# A nanobody against an Asgard DUF5678 protein

The target is a DUF5678 domain-containing protein from the Asgard group, possibly one domain of it: MSVLIKNVKKELYARFKAKAAMKGLKLSEAFEEAMIKWINEDSPQTEEDKERALNNATLRRIRAELIKEHENEWVVISSGKLIGIYTDRERAIKAIRENNLEGKCNIVTPVKPLRRKVSIRYRRKE

The starting nanobody is: EVQLVESGGGVVQPGGSLRLSCVASRIDSGYNVMAWYRQTPGNQRDWLATIGVNGTTNYADSVKGRFTVSRDNAKNTVYLQMNSLRPEDTALYYCRDLNYFYWGQGTLVTVSS

Predicted starting complex, target first:
């Protein structure tokens, strides 16, 4: 989906683009991350929903590249960031404790191809 | 622009040791999963080791016990300590950021008599 936004402050947008580049994000990925955080800011259930959305966005971004060399290895994602890659599930789960992530919404999953393409018009599972 | 620069490669005898460095710029590598790979001519790059955000490490079976990955976040640097080197360790060695998939340009290690 393409969107045109007018009257954005030039200095603010320049700083936003610079931060996206520092994080290695496409501009669209940086906007998605920012919109997720803003939309979920004020709900009592928002922190878990925000964490889940950030984690899913990260998994979506990294899956195709990691499959090339790490297929069927296990990733841990927390707070929208890849934390580590592990050779098996047991080590990945152990890493939750070792990285002090027990109280957070985490992804622990093997890196596998998607079985079918998810349409961007469907609601994503969290 | 993000850059990863490897150094420390060279020629070493079998059984010897080398320490490779990977200096990052324009990212704080301490917040990223960093990895070491190597490549021989005509082959794909092989994963060797990762170091996670809080320092948890993993190794490929072929190098476990001989290679050690570490980091110095104050210098924005990741290291690969290579001990008990063998001729089959001869390769071009790369570091990589696995959060955003940047590669370095590589440093050559040659293990020969």
């Amino acid at each position: 989906m393409s969107v045109l936004i007018k009257n954005v402050k030039k200095e603010l947008y320049a700083r936003f683009k610079a931060k996206a580049a520092m994080k290695g994000l496409k501009l669209s990925e940086a906007f998605e991350e920012a919109m997720i955080k803003w939309i979920n800011e004020d709900s009592p259930q928002t922190e878990e929903d925000k964490e889940r959305a950030l984690n899913n966005a990260t998994l979506r971004r990294i899956r195709a590249e990691l499959i090339k060399e790490h297929e069927n290895e296990w990733v841990v994602i927390s707070s929208g960031k890849l934390i580590g890659i592990y050779t098996d599930r047991e080590r990945a789960i152990k890493a939750i404790r070792e990285n002090n992530l027990e109280g957070k919404c985490n992804i622990v999953t093997p890196v596998k191809p998607l079985r079918r393409k998810v349409s961007i018009r469907y609601r994503r599972k969290e | 622009e993000v850059q990863l620069v490897e150094s420390g490669g060279g020629v070493v005898q079998p059984g010897g040791s080398l320490r490779l460095s990977c200096v990052a710029s324009r990212i704080d590598s301490g917040y990223n999963v960093m990895a070491w790979y190597r490549q021989t001519p005509g082959n794909q790059r092989d994963w060797l080791a990762t170091i996670g955000v809080n320092g948890t490490t993993n190794y490929a079976d072929s190098v476990k016990g001989r290679f050690t990955v570490s980091r110095d976040n104050a210098k924005n640097t990741v290291y690969l300590q290579m001990n008990s080197l063998r001729p089959e360790d001869t390769a071009l060695y790369y570091c990589r950021d696995l959060n955003y998939f940047y590669w370095g340009q590589g440093t050559l290690v040659t293990v020969s008599s």

The site combines a helical face of the target (Arg61, Ile62, Glu65, Leu66, Glu69, His70) with a strand running from Lys81 to Tyr86. The binder's CDR3 lies mainly against the helix, while CDR1 and CDR2 meet the strand. Residues are numbered sequentially along each chain, not by an antibody scheme.

Every structure and binding effect here is computed, not measured. Each mutant is made from, and compared with, the working design, the best one so far.

## The strand edge and the helical face

Would V53I be expected to raise or lower binding? Raise it, most likely, so the mutation is kept. In CDR2, both valine and isoleucine pack on the target's Ile83 and share a backbone hydrogen bond with it, while the binder's Tyr100 loses contact with target Gly24. These contacts do not explain the gain, though the extra carbon may fit the strand more snugly.

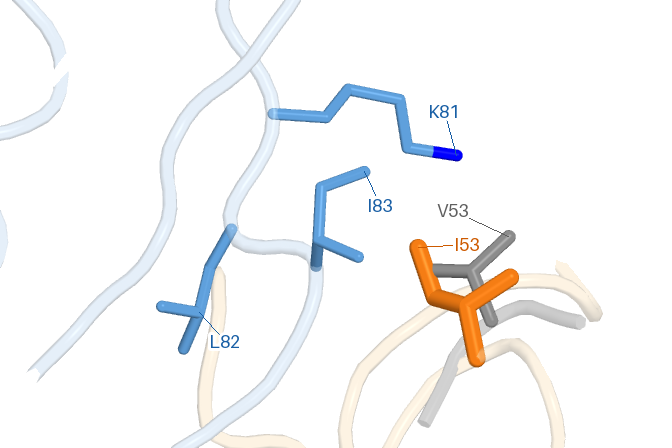
V53I beside target Lys81, Leu82 and Ile83, with the old side chain gray, the new one orange and target residues blue. Dashes in these pictures mark polar contacts in a single prediction; a bond that most other predictions lack is treated as absent in the text.

Is it correct to say that Y100H outperforms the working design? No, it is predicted to underperform badly. Tyr100 in CDR3 rests on the target's Arg61, whereas the histidine mutant has no reliable placement. A smaller, more polar ring may be a poorer partner for arginine.

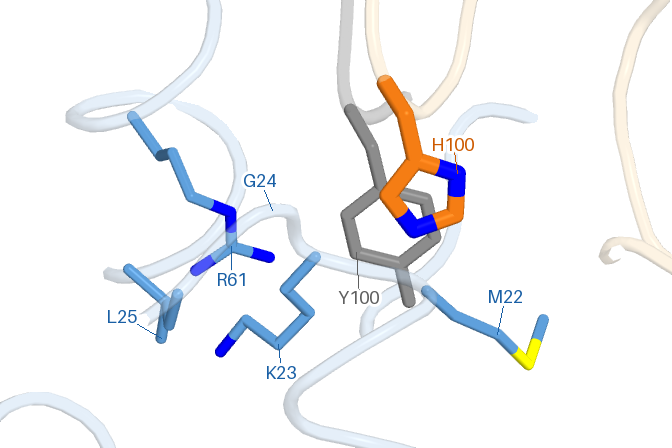
Y100H near target Arg61 and the stretch from Met22 to Leu25.

Does L98S make this a better binder? No, a worse one in the model. The CDR3 leucine lies against the target's Leu66, and with serine the complex cannot be placed confidently. A short polar side chain probably leaves that hydrophobic spot uncovered.

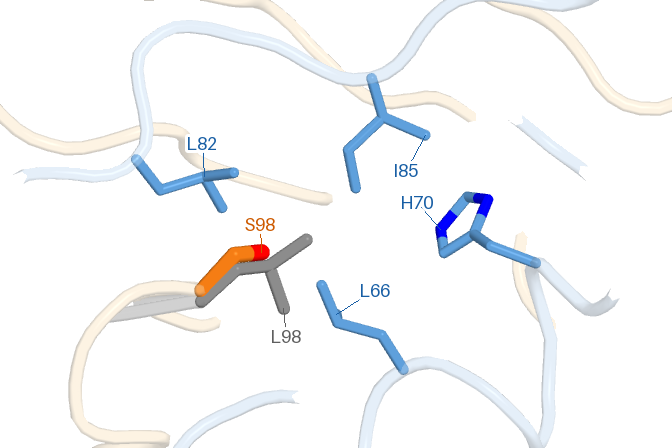
L98S with target Leu66, His70, Leu82 and Ile85.

Which direction does predicted binding move with Y100F? It stays about flat, and tyrosine remains. Phenylalanine packs on the target's Arg61 as tyrosine does. Together with the histidine result, this suggests that the six-membered ring matters and the hydroxyl is dispensable.

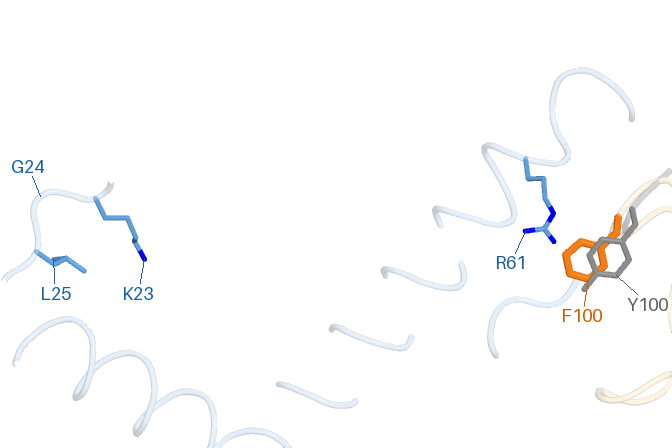
Y100F beside target Arg61, Lys23, Gly24 and Leu25.

## Along the strand

Should N58L strengthen or weaken binding? The model has it strengthening greatly, and Leu58 joins the working design. The CDR2 asparagine only grazes the target's Ile85 and Thr87, but leucine packs against Ile85, plausibly burying hydrophobic surface that the amide covered poorly. The binder's Arg96 also picks up packing on target Glu65.

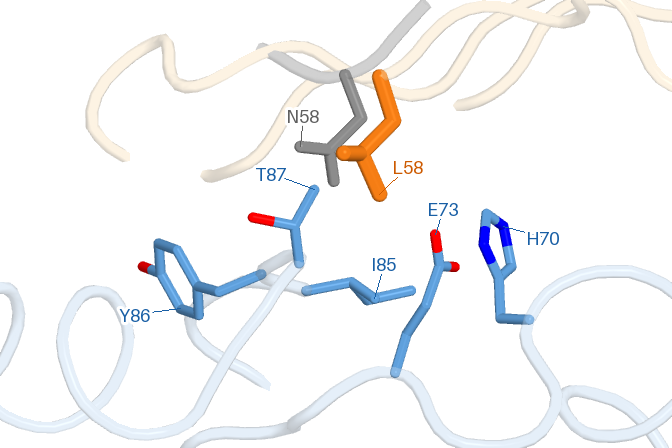
N58L among target His70, Glu73, Ile85, Tyr86 and Thr87.

Does the G30M and G52D mutant outperform the working design? No, it is predicted to underperform. In CDR1, Gly30 brushes the target's Lys81, and methionine finds no lasting contact. In CDR2, Gly52 skims target Ile83 and Gly84, while aspartate hydrogen-bonds to Tyr86.

The binder's Asn54 gains a bond to target Asn99, but binder Tyr37, Thr50 and Ile53 lose contacts with target Glu69, His70 and Lys81, respectively. A charge so near the strand may be awkward, though either mutation could be responsible.

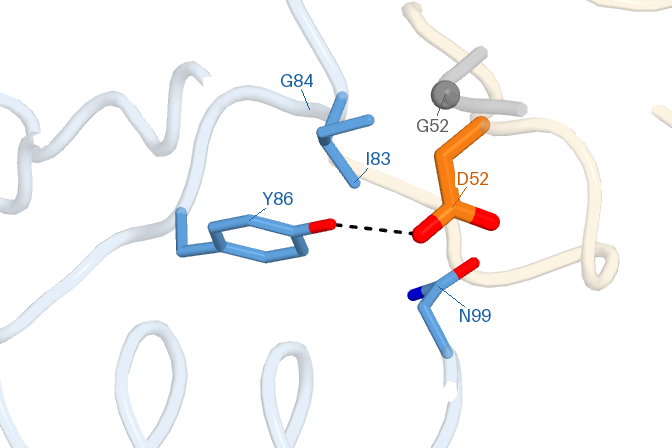
G52D with target Ile83, Gly84, Tyr86 and Asn99.

## CDR3 and the helix

Do R96K and F101E make a better binder? No, a far worse one by prediction. In CDR3, Arg96 packs on and forms a salt bridge with the target's Glu65, and Phe101 covers Ile62, Glu65 and Leu66. The mutant has no dependable pose. Glutamate would bring negative charge to a greasy patch beside another glutamate, but lysine's share of the loss is unknown.

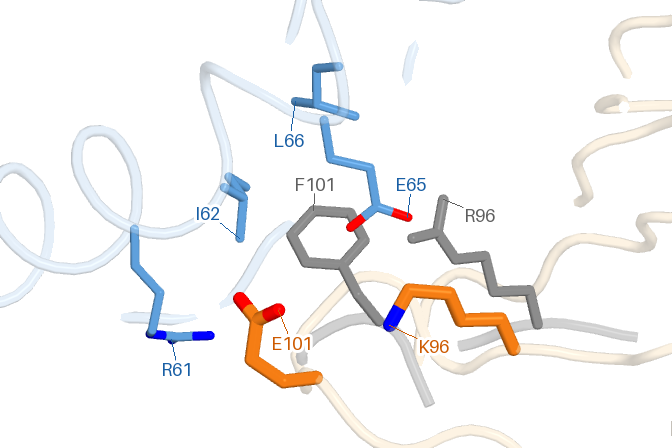
F101E and R96K facing target Arg61, Ile62, Glu65 and Leu66.

Which way does computed binding move with F101G? Sharply downward. Glycine keeps none of the ring's packing on target Ile62, Glu65 and Leu66. The binder's Arg96 and Leu98 also stop packing on Glu65 and Leu66, suggesting that Phe101 anchors its neighbors on the helix.

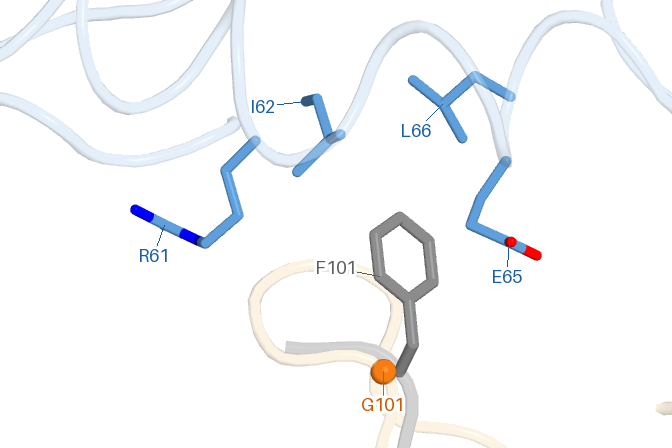
F101G opposite target Arg61, Ile62, Glu65 and Leu66.

Would N99V in the binder be expected to raise or lower binding? Lower it, and by a lot. This CDR3 position keeps its backbone hydrogen bond to the target's Arg61. However, binder Tyr31, Val33 and Asn54 lose contacts with target Lys81, Ile83 and Asn99, respectively. Asparagine's compact polar side chain may help seat the binder where helix and strand meet.

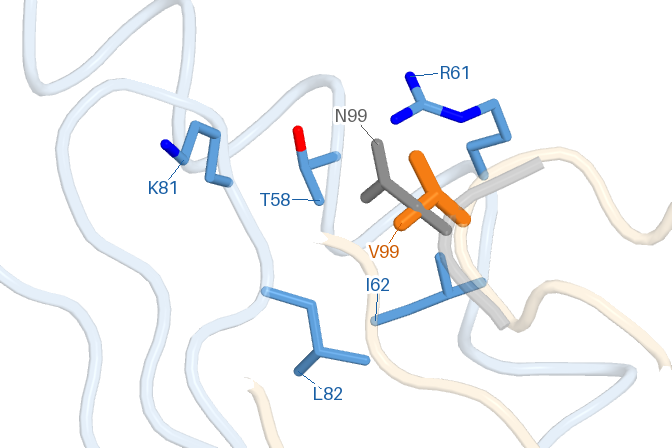
N99V among target Thr58, Arg61, Ile62, Lys81 and Leu82.

## The loops around the strand

Is it fair to say that Y31F with L58I beats the working design? No, predicted performance is on par, and neither is kept. The binder's Tyr31 makes a backbone hydrogen bond to target Lys81, while Phe31 has no stable contact. Ile58 extends leucine's packing on target Ile85 to Tyr86 and Thr87. The effects may cancel, or both may be small.

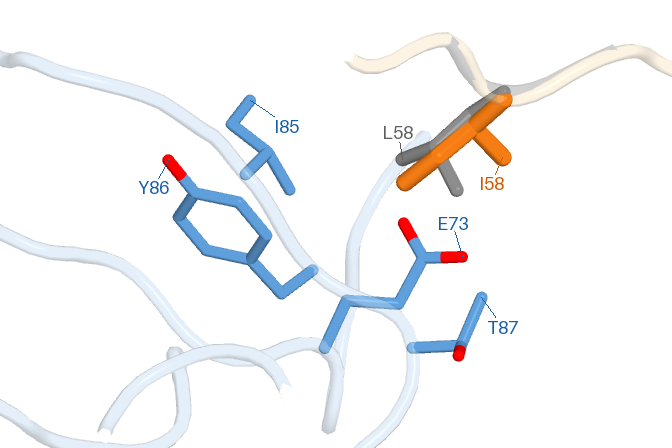
L58I with target Glu73, Ile85, Tyr86 and Thr87, the old binder laid onto the new pose.

Do I53T and N99H improve the binder? No, the model rates it worse. Ile53 packs on both Lys81 and Ile83 of the target in the working design. Threonine gives up Lys81, keeping its Ile83 contacts and adding a hydrogen bond to that backbone. His99 retains the backbone bond to target Arg61, adds another bond to it, and packs on Arg61 and Lys81.

Meanwhile, binder Val33 and Arg96 lose packing on target Ile83 and Glu65. New local contacts may come at the expense of overall fit, although the two mutations cannot be separated.

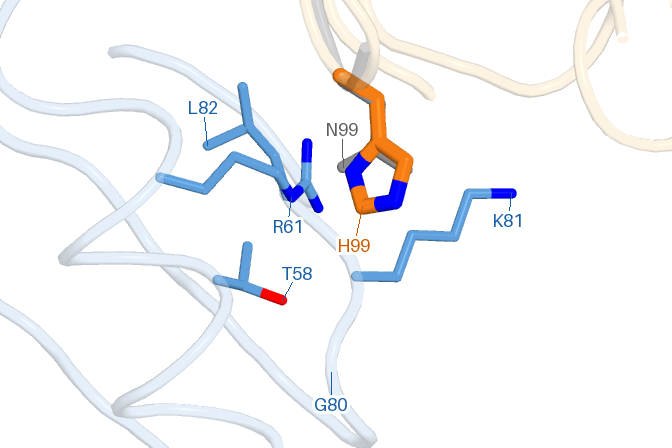
N99H with target Thr58, Arg61, Gly80, Lys81 and Leu82.

Where does predicted binding go with N54G and T56V? Upward, and both CDR2 mutations are carried forward. Asn54 hydrogen-bonds to the target's Glu98 and packs on its Asn99, whereas glycine only brushes Ile83 and Asn99. Valine lies on target Tyr86, as threonine does. The contacts offer no clear reason for the gain, though glycine might ease the loop's turn.

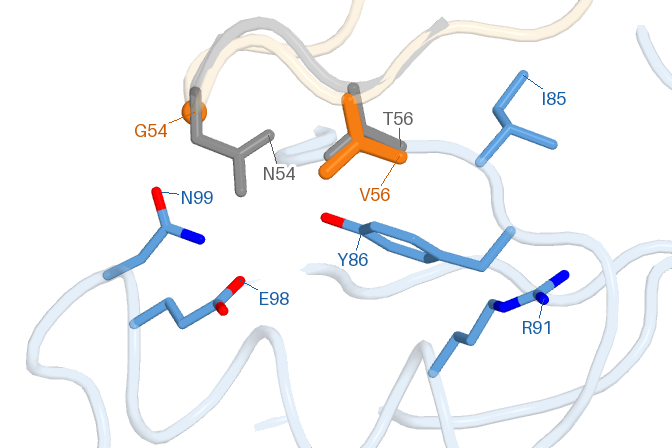
N54G and T56V near target Ile85, Tyr86, Arg91, Glu98 and Asn99.

Would V56E be expected to raise or lower binding? Most likely neither, so valine stays. Glutamate also packs on the target's Tyr86, presumably through its carbon stem. Position 56 seems exposed enough to tolerate a charge.

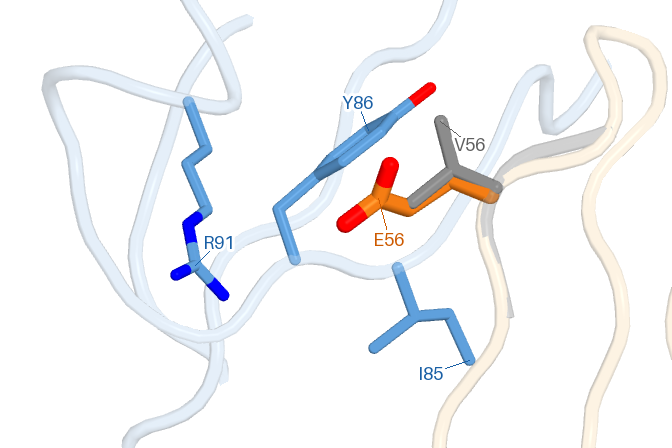
V56E beside target Ile85, Tyr86 and Arg91.

Does the N32Y and N99Y mutant outperform the working design? No, it is expected to bind less well. Asn32 in CDR1 hydrogen-bonds to the target's Lys81, while tyrosine makes no persistent contact. Tyr99 keeps the backbone bond to target Arg61 and packs on it, but lacks asparagine's bond to the Leu82 backbone.

Binder Val33, Arg96 and Tyr100 lose packing on target Ile83, Glu65 and Arg61, respectively. Either ring could be disturbing the fit.

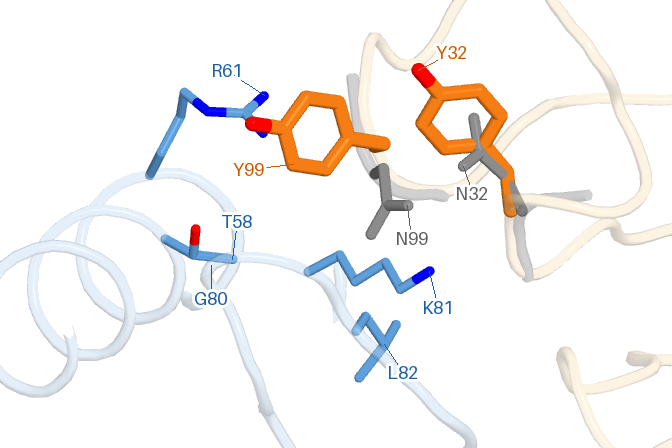
N99Y and N32Y with target Thr58, Arg61, Gly80, Lys81 and Leu82.

Do T50L and G52S make a better binder? Yes, according to the model, and both are kept. In CDR2, Leu50 trades threonine's hydrogen bond and packing with target His70 for packing on Ile85. Where glycine hardly meets the strand, Ser52 packs on target Gly84 and Tyr86 and hydrogen-bonds to the Ile85 backbone.

The binder's Leu58 now reaches target Tyr86, while Val33, Tyr37 and Leu98 lose contacts with target Ile83, Glu69 and Leu66. A closer grip on the strand probably outweighs these losses, though neither mutation is tested alone.

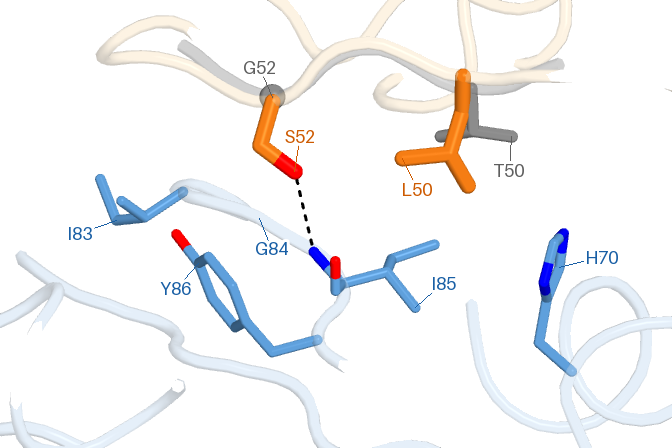
G52S and T50L against target His70, Ile83, Gly84, Ile85 and Tyr86.

## Across strand and helix

Which direction does modelled binding take with I53V and F101G? Steeply downward. Val53 holds the target's Ile83 but loses Lys81, and Gly101 leaves Ile62, Glu65 and Leu66 without the ring. The pose shifts, and binder Arg96 and Tyr100 stop packing on target Glu65 and Arg61. The earlier result for F101G alone suggests that it accounts for much of the drop.

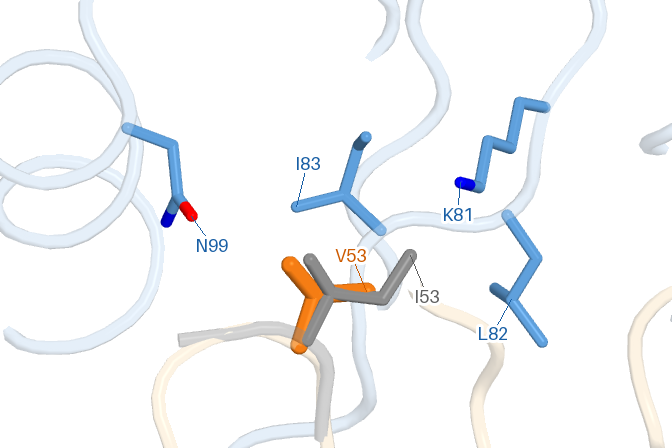
I53V near target Lys81, Leu82, Ile83 and Asn99.

Would I53Y with N99W be expected to raise or lower binding? Lower it, severely. The binder's Ile53 and Asn99 sit close to the target's main chain, hydrogen-bonding to Ile83 and Leu82, and with both replaced no trustworthy pose emerges. The large rings may not fit, though which one matters is unresolved.

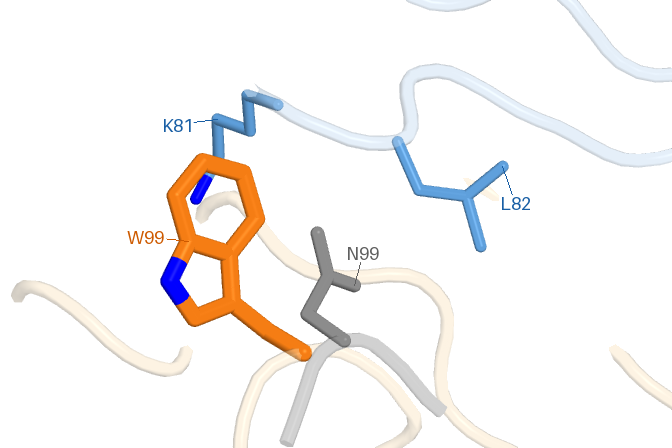
N99W beside target Lys81 and Leu82, the mutant laid onto the earlier design's pose.

## The whole interface

The best design carries T50L, G52S, V53I, N54G, T56V and N58L, all in CDR2. It has a confidently modelled interface and is predicted to bind far better than the start.

Its sequence is: EVQLVESGGGVVQPGGSLRLSCVASRIDSGYNVMAWYRQTPGNQRDWLALISIGGVTLYADSVKGRFTVSRDNAKNTVYLQMNSLRPEDTALYYCRDLNYFYWGQGTLVTVSS

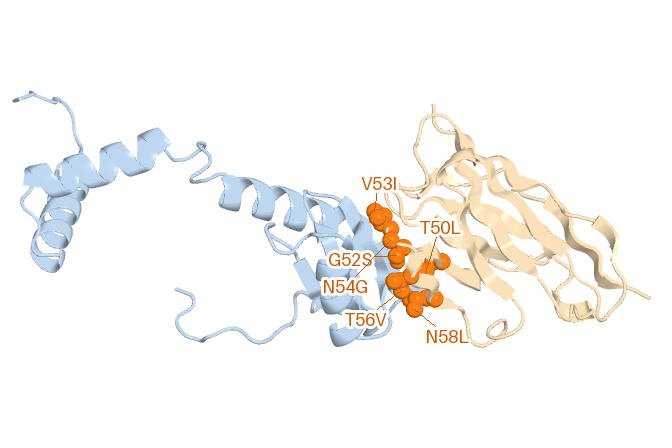
The final complex, with the target pale blue, the binder pale orange and side chains that differ from the start as orange spheres.

Along the target's strand, the predictions favor aliphatic side chains: binder Ile53 on Lys81 and Ile83, and Leu58 on Ile85 and Tyr86. They also favor two pairs, Leu50 with a small, neutral Ser52, and Gly54 with Val56, although position 56 accepts glutamate too.

On the target's helix, they favor keeping Phe101 over Ile62, Glu65 and Leu66, tyrosine or phenylalanine at 100 against Arg61, leucine at 98, and the Arg96 salt bridge to Glu65. The binder's Asn99 links helix and strand, and every mutant replacing it fares worse.

The predictions argue against shrinking or adding polarity to CDR3's hydrophobic side chains and, less certainly, against a charge at binder position 52 or bulky rings at 53 and 99.